Client: The target is a Paenibacillus acylphosphatase: MVRKQIVFSGRVQNVGFRLEIYTIAERMKLTGRVQNLNDGSVEVEVQGEEQRISFLVHCMKSLKRASVKKVTMSDLPLNESEKDFTIVK

The starting nanobody, numbered sequentially along its chain, is: QVQLVESGGGLVQAGGSLRLSCAASGRTSSIYTTGWFRQAPGKEREIVGAIDLREDIDYYADSVRGRVTISRDYAQNTVYLQMNSLKPEDTAVYYCAAGLKGINSVTITAKNFDYWGQGTQVTVSS

Consultant: Every structure and outcome here is computed, and none has been confirmed by experiment.

Client: Are the binder substitutions D58→E and S105→G expected to enhance or reduce affinity?

Consultant: They are expected to enhance it, so this design becomes the parent. In CDR2, E58 keeps the salt bridge to target K70 and packs against that lysine instead of target T72, perhaps through its longer reach. In CDR3, G105 gains a backbone hydrogen bond to target Q51. Either substitution could be responsible.

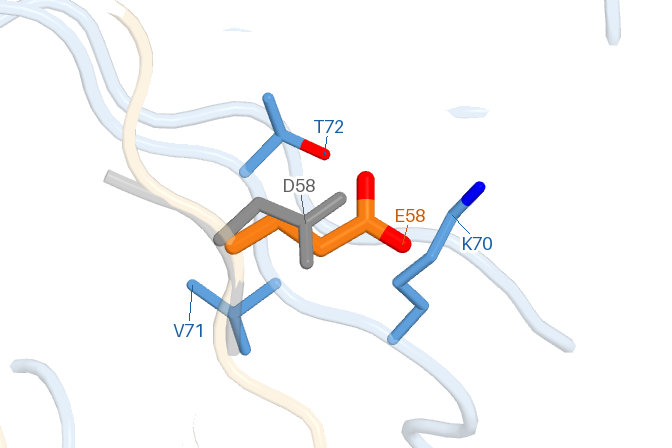
D58→E beside target K70, V71 and T72, with the old side chain gray, the new one orange and target residues blue. The close-ups each come from a single predicted structure, whose polar contacts are dashed; some don't hold up in repeat predictions, and the text doesn't count them.

Client: After E55→S, I57→L and Y59→D, how well does it bind?

Consultant: Far less well, by prediction, with no reliable placement on the target. In the parent, E55 hydrogen-bonds to target K61, I57 rests on target M73, and Y59 covers target M73 through D75. Aspartate at 59 might repel that D75.

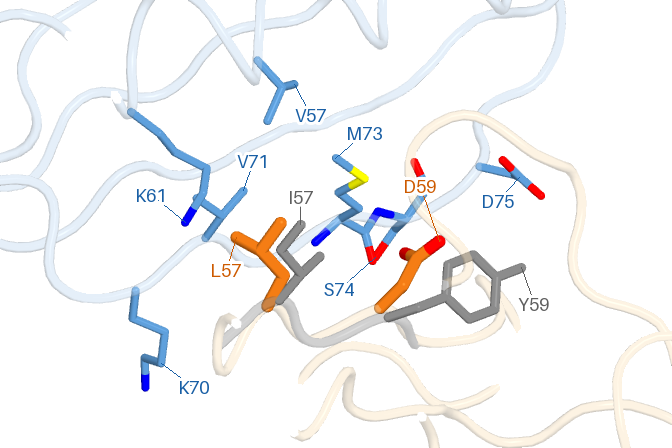
Y59→D and I57→L overlaid on the parent's pose, near target V71, M73 and D75.

Client: Are E58→Q and G105→S deleterious to binding?

Consultant: Yes, they are predicted to be deleterious. Glutamine keeps the backbone pairing with target V71 and M73 but lacks the charge for the K70 salt bridge. The bond from binder position 105 to target Q51 also goes, and binder N104 releases target S54.

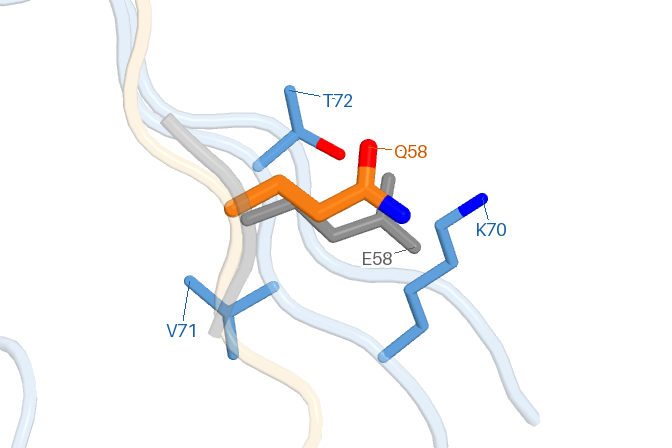
E58→Q beside target K70, V71 and T72.

Client: What's the binding outcome of E55→R with E58→Y?

Consultant: A large predicted reduction, without a dependable complex. Both acids near target K61 and K70 are removed, and arginine plausibly adds repulsion.

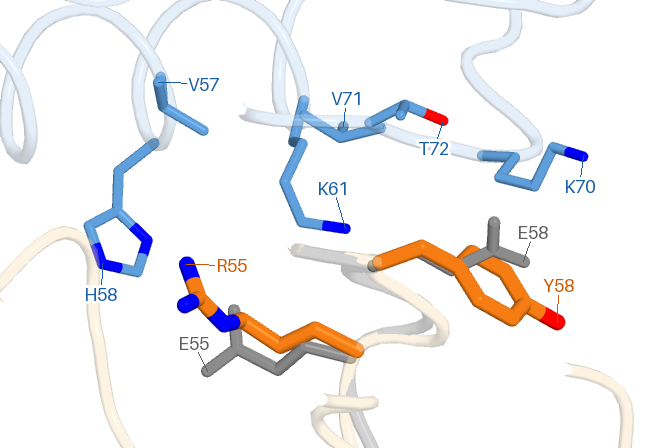
E58→Y and E55→R on the parent's pose, near target K61 and K70.

Client: Should E55→L with E58→G enhance or reduce affinity?

Consultant: It is expected to reduce it sharply, again leaving the pose uncertain. No positive charge is added here, so losing the acids may suffice, though glycine could also loosen the paired strand.

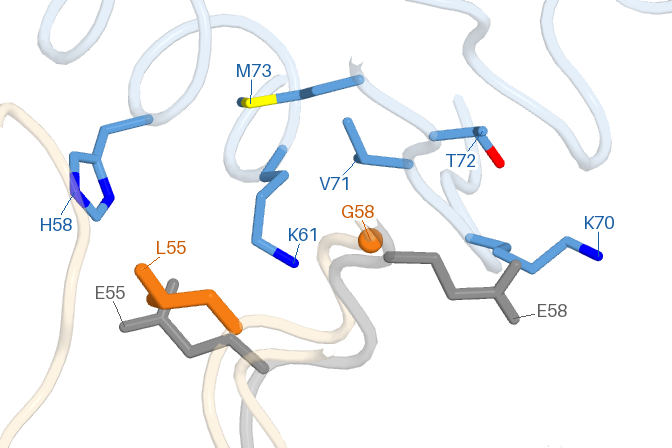
E58→G and E55→L on the parent's pose, near target K61, K70 and V71.

Client: How well does it bind after E58→I and N104→H?

Consultant: Less well than the parent, as modelled. Isoleucine lies against target K70 and T72 but forms no salt bridge. Histidine has just a backbone hydrogen bond to target S54, where asparagine both bonds and packs.

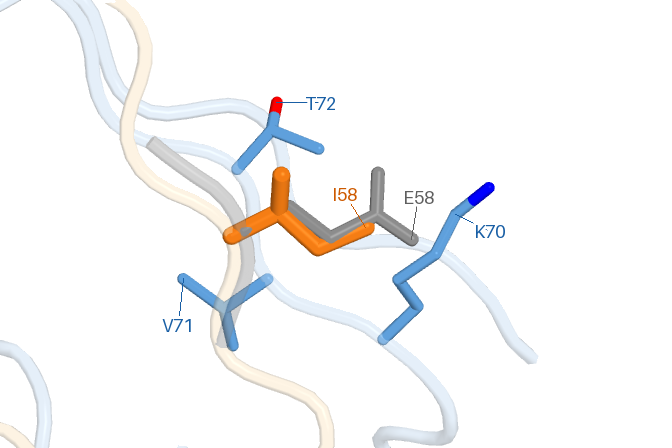
E58→I beside target K70, V71 and T72.

Client: Do D56→N and Y59→F harm binding?

Consultant: No, they are predicted to be advantageous, and both carry forward. N56 keeps its backbone pairing with target V71 and adds a hydrogen bond to the backbone of target K69, as an amide can donate where aspartate cannot. F59 loses tyrosine's bond to target D75 but still covers target M73, S74 and D75, suggesting the hydroxyl is dispensable.

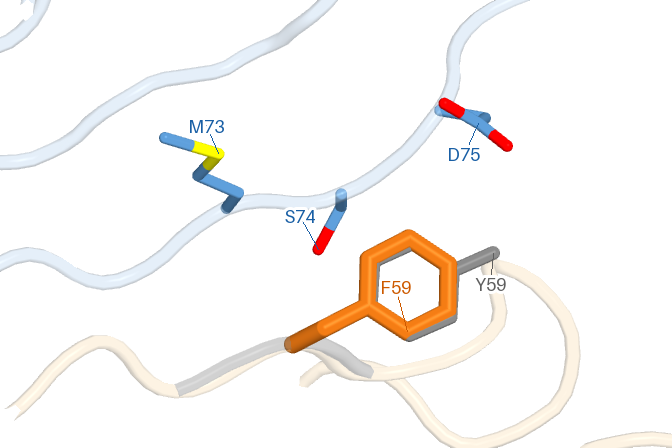
Y59→F against target M73, S74 and D75.

Client: What comes of N56→D, F59→N and G105→V?

Consultant: A large drop in predicted binding. D56 gives up the bond to target K69, and the smaller N59 retains target M73 but not S74 or D75. V105 reaches target M73, while binder I57 leaves it and N104 loses its hydrogen bonds to target S54.

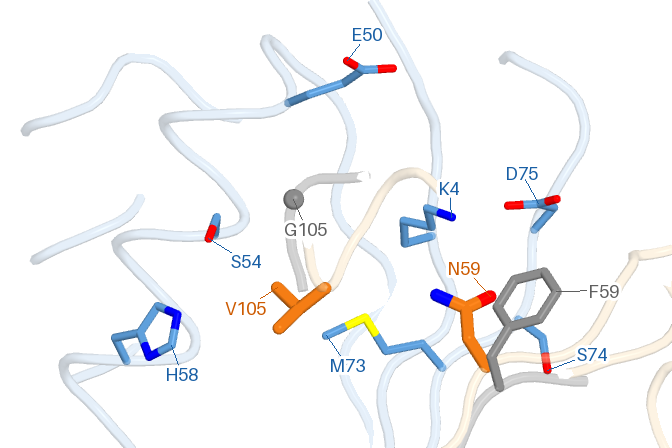
F59→N and G105→V with target S54, M73, S74 and D75.

Client: Are I57→Q and V106→T expected to raise or lower affinity?

Consultant: They are expected to lower it greatly, and no trustworthy pose emerges. The parent's I57 sits on target V71 and M73, a hydrophobic patch that probably suits glutamine poorly. V106 only grazes target E50, but its substitution may also contribute.

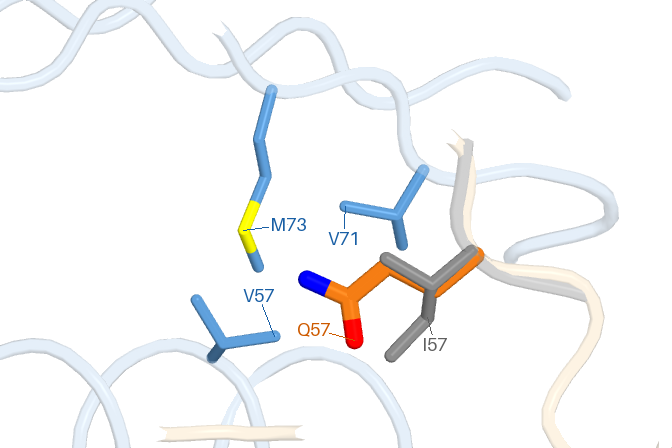
I57→Q on the parent's pose, near target V57, V71 and M73.

Client: With I57→M, G105→E and V106→F, how well does it bind?

Consultant: Much less well, the prediction says. F106 packs broadly, including on target K4, I53 and M73, and E105 also meets that methionine. However, M57 trades target M73 for K61, and binder N104 loses its hydrogen bonds to target S54. Extra CDR3 bulk may displace more useful contacts.

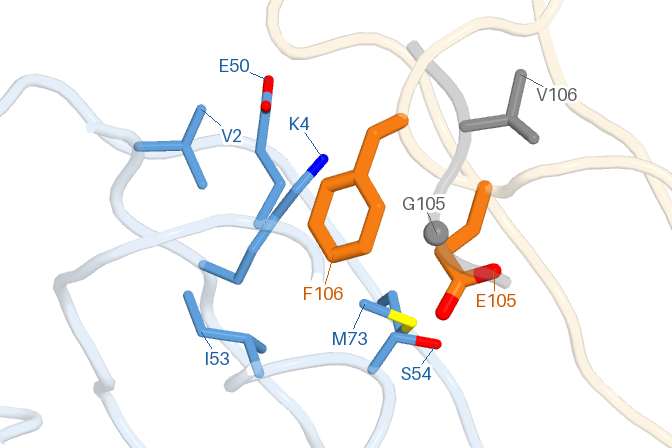
V106→F and G105→E among target K4, E50, I53, S54 and M73.

Client: Is F59→Y with V106→H deleterious?

Consultant: Yes, computed binding weakens. Tyrosine regains the hydrogen bond to target D75 but comes off M73. H106, like valine, hardly reaches target E50, while binder N104 loses part of its hold on target S54.

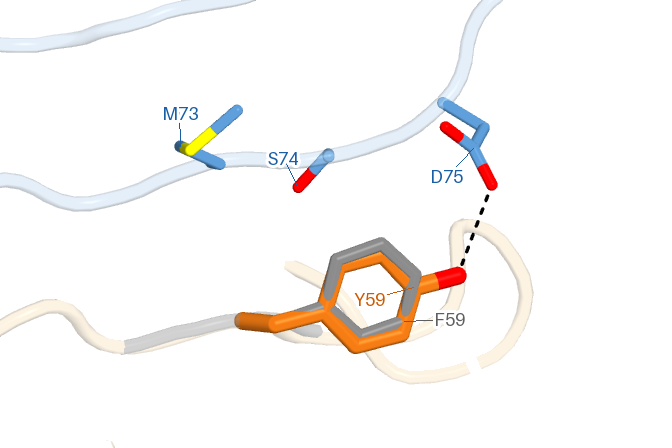
F59→Y against target M73, S74 and D75.

Client: What's the binding outcome of F59→L and G105→R?

Consultant: A predicted reduction. Leucine only brushes target M73, whereas the ring spans M73 through D75, so hydrophobicity alone seems insufficient. R105 makes only glancing contacts, and binder I57 also loses target M73.

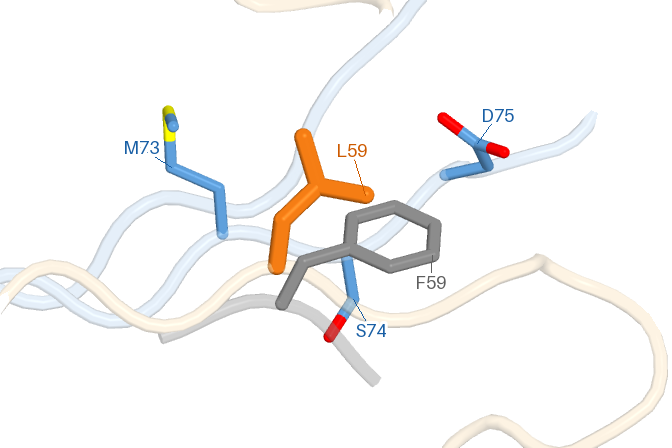
F59→L beside target M73, S74 and D75.

Client: Would E58→Q with N104→F enhance or reduce affinity?

Consultant: A steep reduction is expected. Glutamine again forfeits the salt bridge to target K70. F104 lies on target S54 and V57 but cannot make asparagine's hydrogen bonds. The two effects cannot be separated.

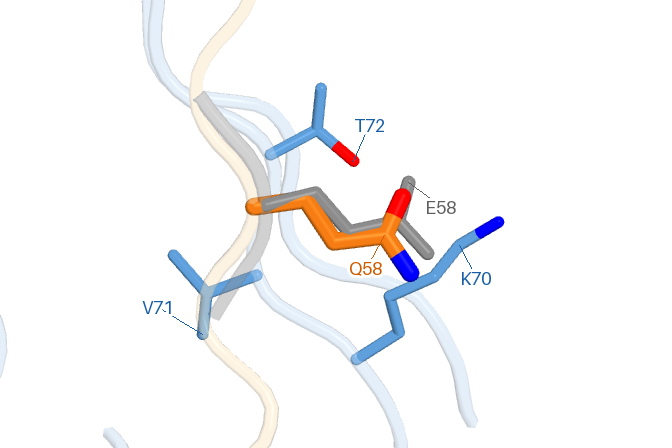
E58→Q near target K70, V71 and T72.

Client: After N56→S and N104→Y, how does binding compare?

Consultant: It is modelled as weaker. Serine keeps the backbone pairing with target V71 but misses K69, perhaps being too short. Y104 abandons target S54 without finding a lasting partner, and binder I57 slips off target V71 and M73.

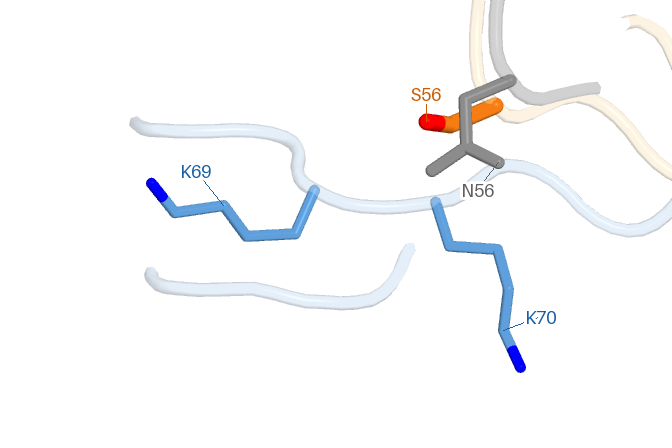
N56→S beside target K69 and K70.

Client: Are N56→I, E58→S and N104→L deleterious?

Consultant: Yes, severely so in the prediction, which yields no credible complex. They remove the side chains that bond to target K69, K70 and S54, respectively, and the combined loss may be too much.

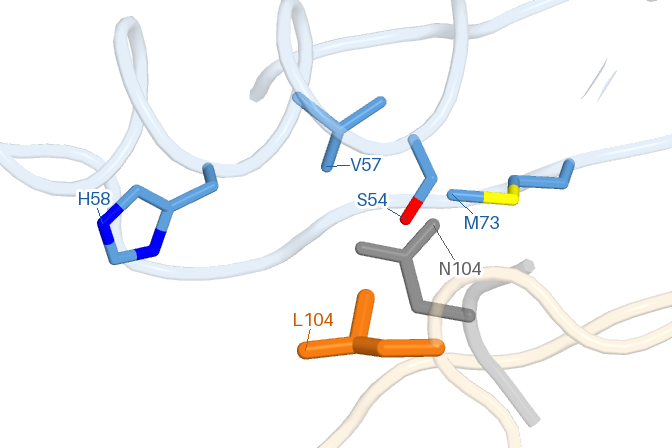
N104→L on the parent's pose, near target S54, V57 and H58.

Client: What results from N104→L, G105→M and A110→P?

Consultant: An improvement in predicted binding, making this the new parent. Leucine gives up the hydrogen bonds to target S54 but packs on both S54 and V57, and binder I57 gains target K61. Neither M105 nor P110 touches the target consistently, so contacts don't explain any part they play. Leucine is evidently tolerated in this setting, which points to positions 56 and 58 for the previous design's loss.

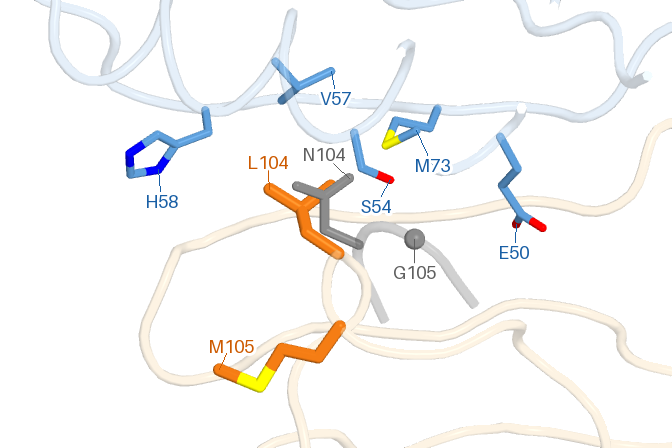
N104→L and G105→M near target E50, S54, V57 and M73.

Client: Are I57→P, F59→L and L104→P expected to enhance or reduce affinity?

Consultant: They are expected to reduce it heavily, with no settled pose. Proline may distort the pairing strand at 57 and the loop facing target S54 and V57 at 104, while leucine removes the ring over target M73 through D75.

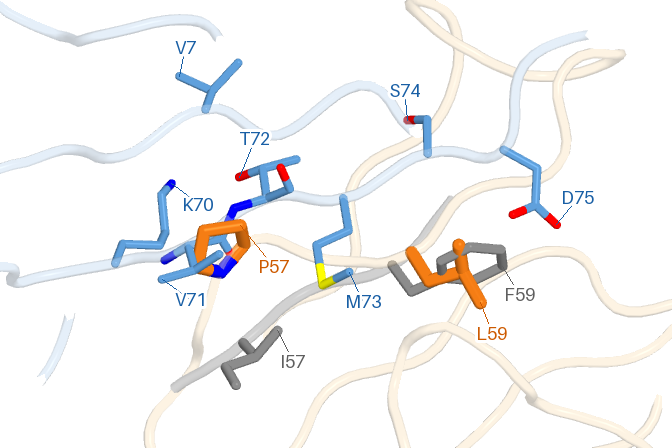
I57→P and F59→L on the parent's pose, along target K70 through D75.

Client: Which design comes out best overall?

Consultant: The one carrying D56→N, D58→E, Y59→F, N104→L, S105→M and A110→P. It is predicted to bind far better than the start, with a confidently modelled interface: QVQLVESGGGLVQAGGSLRLSCAASGRTSSIYTTGWFRQAPGKEREIVGAIDLRENIEFYADSVRGRVTISRDYAQNTVYLQMNSLKPEDTAVYYCAAGLKGILMVTITPKNFDYWGQGTQVTVSS

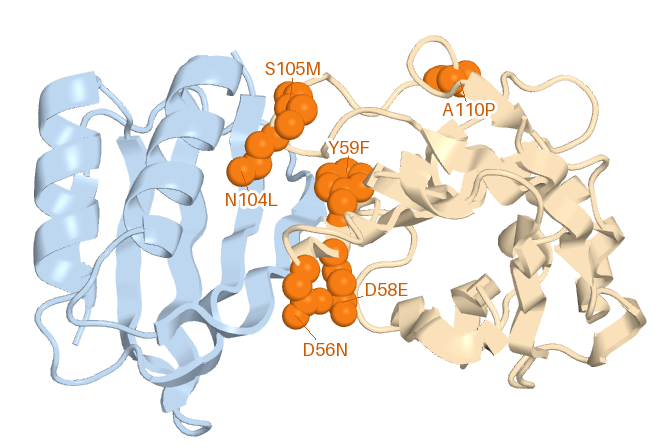
The whole final complex, with the target pale blue, the binder pale orange and side chains that differ from the start as orange spheres.

Client: What does this target want from a binder?

Consultant: The predictions favor backbone pairing between binder positions 56, 58 and 60 and the target strand at V71 and M73. Along that stretch they favor asparagine at 56 for the backbone of target K69, isoleucine at 57 on the hydrophobic patch, glutamate at 58 for target K70, and phenylalanine at 59 over target M73 through D75. The best design also has E55 salt-bridged to target K61, L104 on the target helix, and hydrogen bonds from R65 and T107 to target Q5 and E50.

They disfavor designs that remove the acids at 55 or 58, replace I57, lose the ring at 59, or put rings at 104 or 106. Because the substitutions always come in groups, each preference is an inference.